The antibody covers a patch of helices and neighbouring strands on the bacterial nitrogen regulatory protein P-II, where charged side chains lie beside hydrophobic ones.

Target: MKKLEIVIQPEKLEDLKGILDDCQANGLMITNIMGYGNQKGHKKIYRGAEYSVNLLPKVKVETIVEPDTAEKIIKRVVDEIQTGTYGDGKIFVYEVQDAVRIRTGERGSNAL

Starting Fv: VH: QVQLVQSGAEVKKPGSSVKVSCKASGYTSTVNLNSWVRQAPGQGLEYLGNIFAFFGVENYNEKFKGRVTITADKSTSTAYMELSSLRSEDTAVYYCARDDINLEIFKIDLVWGQGTMVTVSS VL: DVVMTQSPLSLPVTLGQPASISCRSSQSLVTSNGNNYLNWFQQRPGQSPRRLIYKASNRDSGVPDRFSGSGSGTDFTLKISRVEAEDVGVYYCMQDLEFLDTFGQGTKLEIK

Backbone model:
């Protein structure tokens, strides 16, 4: 099983949900976050000096899927989600060794 | 910038097997998709299958099911296509293609190998 | 399998004139988000294929702006605004919405 952690601009969330639905991903965790980095999309002038705004709002979407579903999701997301001029999207991929449904005790793919 | 170099031309007899290699060099991503496509003389392009080694996923054209095996060696950045039970109609140029997938800027770069001529004759 | 049908199969063109190639798929190539998974490839004599267009209308890196793609669903077009000598070769459409990826028959572009 794979966990996908997809970090995107907030305005892209509806597009991402469409991709995940098309790929039949079950269960999503969505978190509003602040991303820190050296991004050139926001600049400010103070006392004649230019500086960059380094903290931007992002959305983190997490889902746990089988490897073939993970492949489909990644290809669609990377192809379809525009990350703006500065390329500020990220996907982290994790190996998930086991999952347990608390109510039933089901394990692995059955707990999803 | 990625470059793909395939193994050299091969002449094979019917019923034998061939294994074509495709080595990636230059800057490569950990997340990549390797595809195999063939072209018989004077004919169009035909898709054989692919491997997404990072996810352990392989996909094969059912026309070749049981005869084609696609593998990858991550340590050498090399993909392989093996075609067994060769027939004269398997005579073709065999191409590899590689998608390098960047998960930080959401970009896919596609590169093709130079092709490998496989001739199957009695 | 998704069948891709190109027209014409042979296309003689005078240097400097426009060229147009049609591709029709047996199934719709559009996703729920409105993306069309149709690619155009160029194969020059003696060379490997090269992608020109992805997702129906996006030029690949390094592709001249005289190449453009259009269309949606089942009907797609590749246009060359002014044909140059280096454009000689065979052009293929290919769908990659779902596996098996399938190619059209090819269109051979020749200079008159």

Numbering runs sequentially along each chain, and antibody residues are marked heavy or light. All structures and binding effects here are computed, and only experiments could confirm them. Each round is compared with the working design, the best variant so far.

Q: Heavy Phe106 in CDR-H3 nestles among target residues including Ile8, Val77, Val78, Ile81 and Ile91. What happens on changing Phe106 to Met?

A: The variant is predicted to bind more weakly. Methionine loses target Ile8, Ile81 and Thr83, probably because it fills the hollow less completely than a ring.

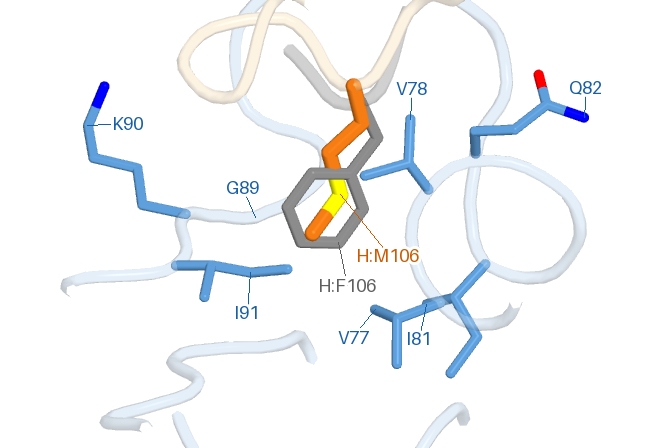
Heavy Phe106 (gray) to Met (orange), with target residues including Val77, Val78 and Ile91 in blue. Throughout, dashed lines are the polar contacts of just the one model drawn; the text follows the consensus of the predictions, so the two can differ.

Q: Light Tyr37 in CDR-L1 rests against target Arg76 and hydrogen-bonds to Glu80. How does Tyr37 to Met fare?

A: This substitution is predicted to be damaging. Methionine only grazes target Asp79 and Glu80, suggesting that the ring's packing, the hydroxyl's bond or both matter.

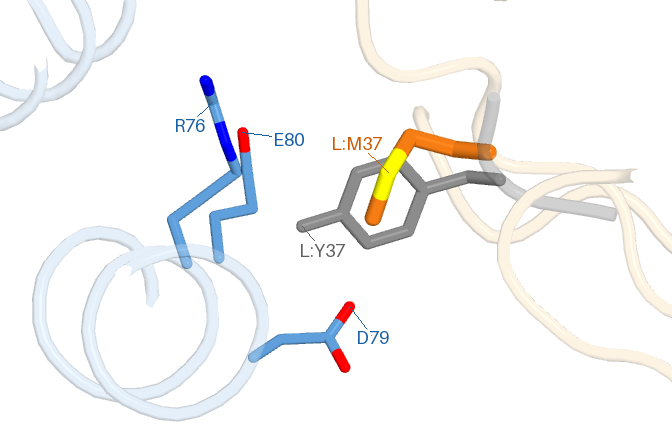
Light Tyr37 to Met, beside target Arg76, Asp79 and Glu80.

Q: Heavy Ile105 in CDR-H3 brushes target Thr83, Gly87 and Gly89. What about Ile105 to Arg?

A: Predicted binding is essentially unchanged, and isoleucine stays. Arginine skims the same residues, so this side chain seems to contribute little.

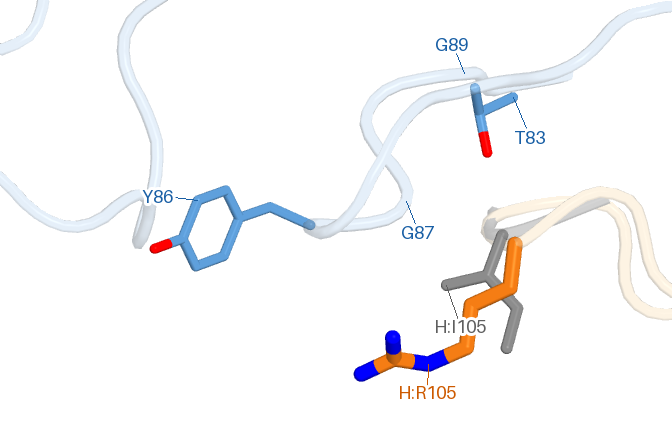
Heavy Ile105 to Arg, near target Thr83, Gly87 and Gly89.

Q: Heavy Leu33 in CDR-H1 leans on target Lys75. What follows from Leu33 to Gln?

A: The antibody is predicted to bind more tightly, and heavy Gln33 enters the working design. Its amide hydrogen-bonds to target Lys75, which likely suits the lysine's charged tip better than a hydrocarbon does.

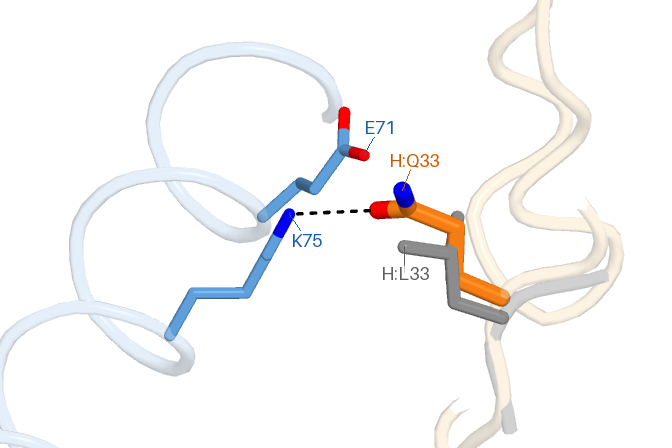
Heavy Leu33 to Gln, with target Glu71 and Lys75.

Q: Heavy Phe52 in CDR-H2 touches target Glu71 and Lys75, while heavy Phe106 fills the hydrophobic hollow. What if we combine Phe52 to Lys with Phe106 to Glu?

A: The pair is predicted to be severely damaging. Heavy Lys52 forms a salt bridge with target Glu71, but heavy Glu106 scarcely reaches the target and heavy Gln33 loses its hydrogen bond. The hollow probably disfavors a charge, though the two effects cannot be separated.

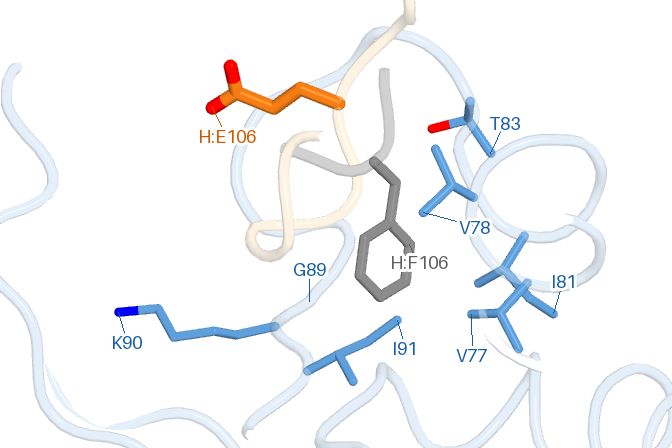
Heavy Phe106 to Glu, with target Val77, Val78 and Ile91.

Q: Heavy Phe52 lies against target Glu71 and Lys75, and heavy Ile101 in CDR-H3 against target Val78. How do Phe52 to Glu and Ile101 to Val perform together?

A: This variant is predicted to bind more weakly. Valine still meets target Val78, whereas the new glutamate sits close to target Glu71. Repulsion between the acids is a plausible cause, although neither change is tested alone.

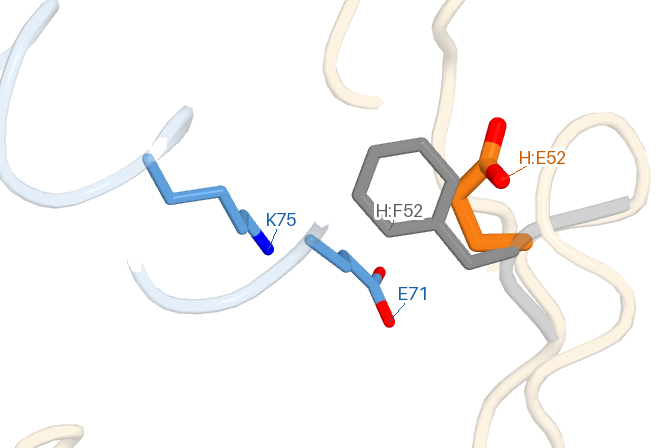
Heavy Phe52 to Glu, beside target Glu71 and Lys75.

Q: Heavy Phe55 in CDR-H2 covers target Lys2, Pro67, Ala70, Glu71, Ile74 and Val93. Light Tyr37 touches target Arg76 and now bonds to Asp79 and Glu80. What do Phe55 to Gly and Tyr37 to His do?

A: The design is predicted to bind far more weakly. Glycine leaves its patch almost bare, and histidine keeps only the bond to target Glu80. Lost packing at both sites may contribute.

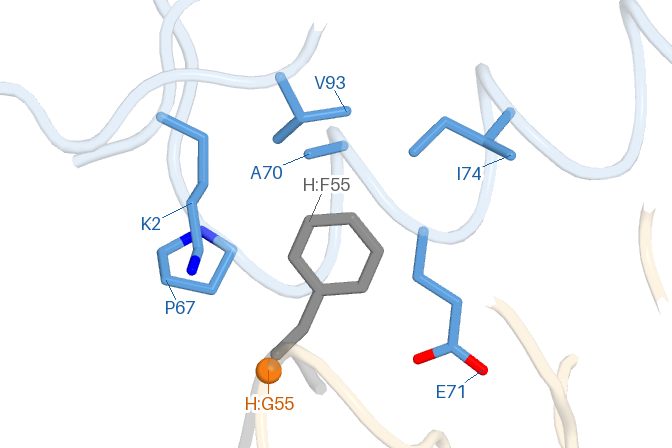
Heavy Phe55 to Gly, with target Lys2, Ala70, Ile74 and Val93.

Q: Heavy Phe55 covers the patch around target Ile74, and heavy Phe106 the hollow by target Ile91. Suppose we make Phe55 to Ser and Phe106 to Ser?

A: Together they are predicted to be damaging. Heavy Ser55 hydrogen-bonds to target Glu71, heavy Ser106 makes little contact, and heavy Ile105 picks up target Val77, Ile81 and Gln82. These gains apparently cannot replace two large nonpolar side chains.

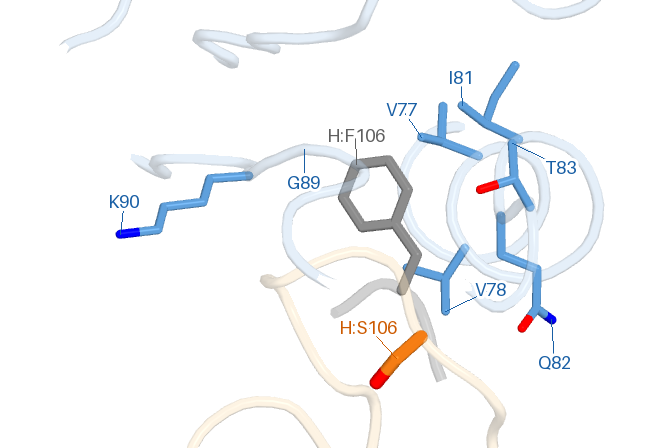
Heavy Phe106 to Ser, with target Val77, Val78 and Ile81.

Q: Heavy Glu104 in CDR-H3 lies alongside target Lys90. What is the effect of Glu104 to Asp?

A: The shorter acid gives a design predicted to bind more weakly. Aspartate actually forms a salt bridge with target Lys90, so the contacts do not explain this result.

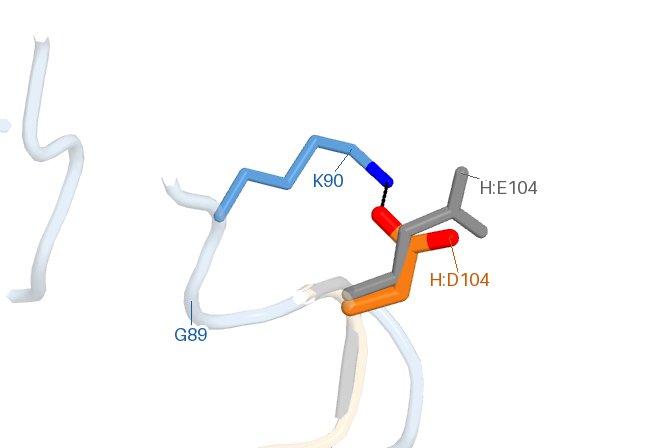
Heavy Glu104 to Asp, near target Gly89 and Lys90.

Q: Heavy Ile108 in CDR-H3 touches target Val78, and light Ser32 in CDR-L1 hydrogen-bonds to target Asp22. Where do Ile108 to Arg and Ser32 to Thr lead?

A: The combination is predicted to be advantageous, and both join the working design. Arginine keeps target Val78 and forms a salt bridge with Asp79, despite nearing the positive Lys75. Threonine preserves the bonds to target Asp22 and adds contact with Gly18. Either or both could supply the gain.

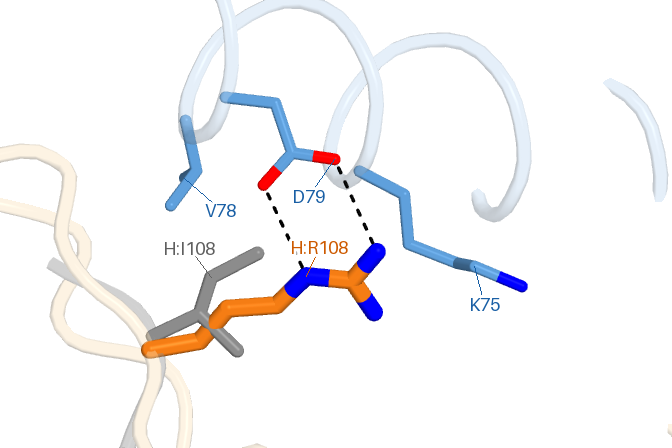
Heavy Ile108 to Arg, with target Lys75, Val78 and Asp79.

Q: Heavy Gln33 hydrogen-bonds to target Lys75. What would you expect of Gln33 to Arg?

A: It is predicted to be damaging. The bond disappears and two positive charges end up close together, where they likely repel.

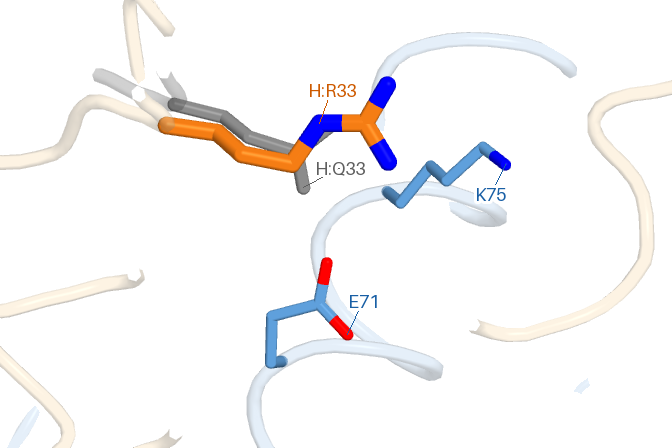
Heavy Gln33 to Arg, beside target Glu71 and Lys75.

Q: Heavy Arg108 contacts target Lys75 and Val78 and pairs with Asp79. How does Arg108 to Tyr compare?

A: The variant is predicted to bind much more weakly. Tyrosine hydrogen-bonds to target Asp79 but gives up the salt bridge and the packing against Lys75 and Val78, probably a poor exchange.

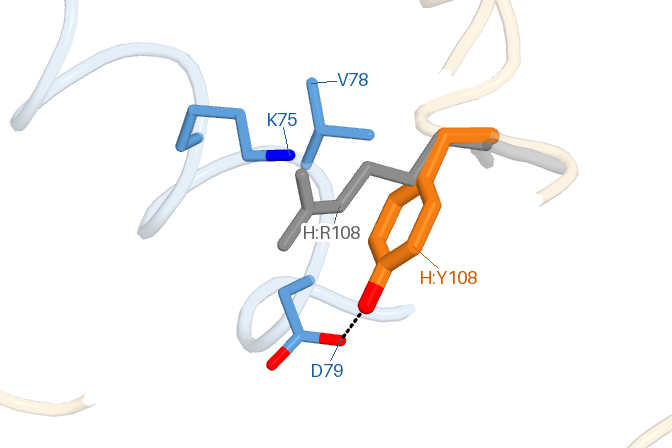
Heavy Arg108 to Tyr, near target Lys75, Val78 and Asp79.

Q: Heavy Phe55 currently touches target Lys2, Ala70, Glu71, Ile74 and Val93. What comes of Phe55 to Leu?

A: The antibody is predicted to bind more tightly, so leucine is carried forward. It keeps those target contacts except Val93, while heavy Gln33 and Asn59 gain hydrogen bonds to target Glu71. A smaller hydrophobic group may cover the patch while letting its neighbours settle.

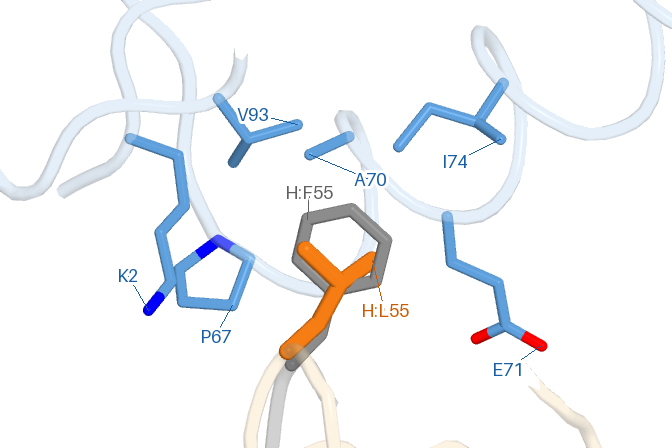
Heavy Phe55 to Leu, with target Lys2, Ala70, Glu71 and Ile74.

Q: Heavy Lys107 in CDR-H3 just reaches target Val78. Light Tyr37 presses against target Arg76, Asp79 and Glu80, bonding to the last. What about Lys107 to Ile with Tyr37 to His?

A: These substitutions are predicted to be damaging. Isoleucine is similarly peripheral, while histidine keeps the hydrogen bond but loses the packing. The smaller ring is the likelier cause, though it is not isolated here.

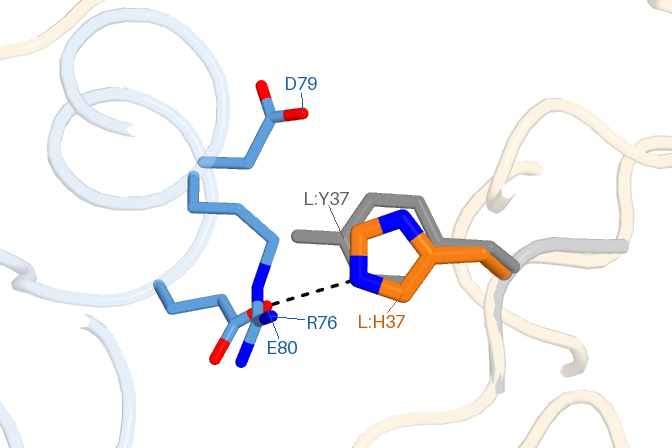
Light Tyr37 to His, beside target Arg76, Asp79 and Glu80.

Q: Heavy Ile105 now hydrogen-bonds through its backbone to target Thr83. What does Ile105 to Glu do?

A: It is predicted to be tolerated, with no clear gain, and isoleucine stays. The bond persists, presumably because it does not depend on the side chain.

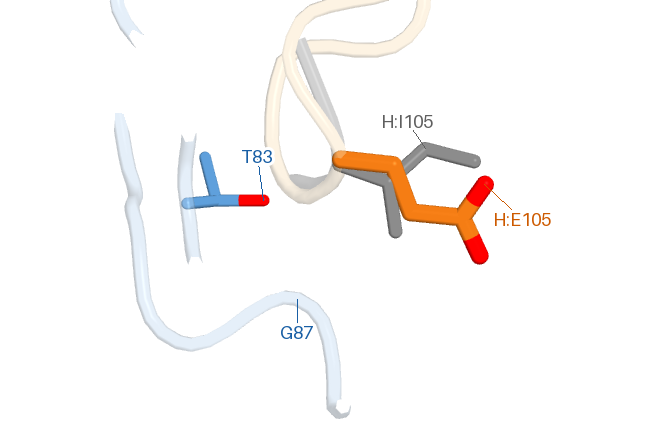
Heavy Ile105 to Glu, near target Thr83 and Gly87.

The best design in the series carries heavy Gln33, Leu55 and Arg108 with light Thr32, and is predicted to bind far more tightly than the start.

Its sequence: VH: QVQLVQSGAEVKKPGSSVKVSCKASGYTSTVNQNSWVRQAPGQGLEYLGNIFAFLGVENYNEKFKGRVTITADKSTSTAYMELSSLRSEDTAVYYCARDDINLEIFKRDLVWGQGTMVTVSS VL: DVVMTQSPLSLPVTLGQPASISCRSSQSLVTTNGNNYLNWFQQRPGQSPRRLIYKASNRDSGVPDRFSGSGSGTDFTLKISRVEAEDVGVYYCMQDLEFLDTFGQGTKLEIK

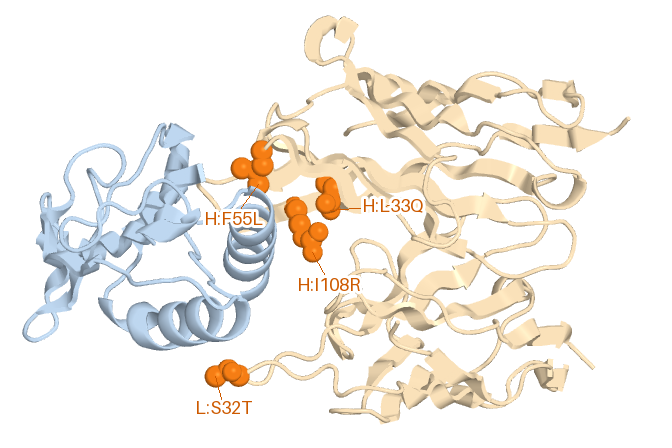
The final complex, with the target pale blue, the antibody pale orange and side chains that differ from the start as orange spheres.

For this target, the predictions favor phenylalanine at heavy 106, filling the hollow lined by target Ile8, Val77, Ile81 and Ile91, and a medium-sized hydrophobic residue at heavy 55. Along the target's charged helix, they favor a neutral hydrogen-bonding side chain at heavy 33, arginine at heavy 108 facing target Asp79, and tyrosine at light 37 for both packing and bonding. Light Thr32 is supported only together with heavy Arg108. Glutamate is preferred to aspartate at heavy 104, while heavy 105 accepts either charge.

The predictions argue against small or charged replacements at heavy 106, stripping heavy 55 down to glycine or serine, an acid at heavy 52 beside target Glu71, and a positive charge at heavy 33 beside target Lys75.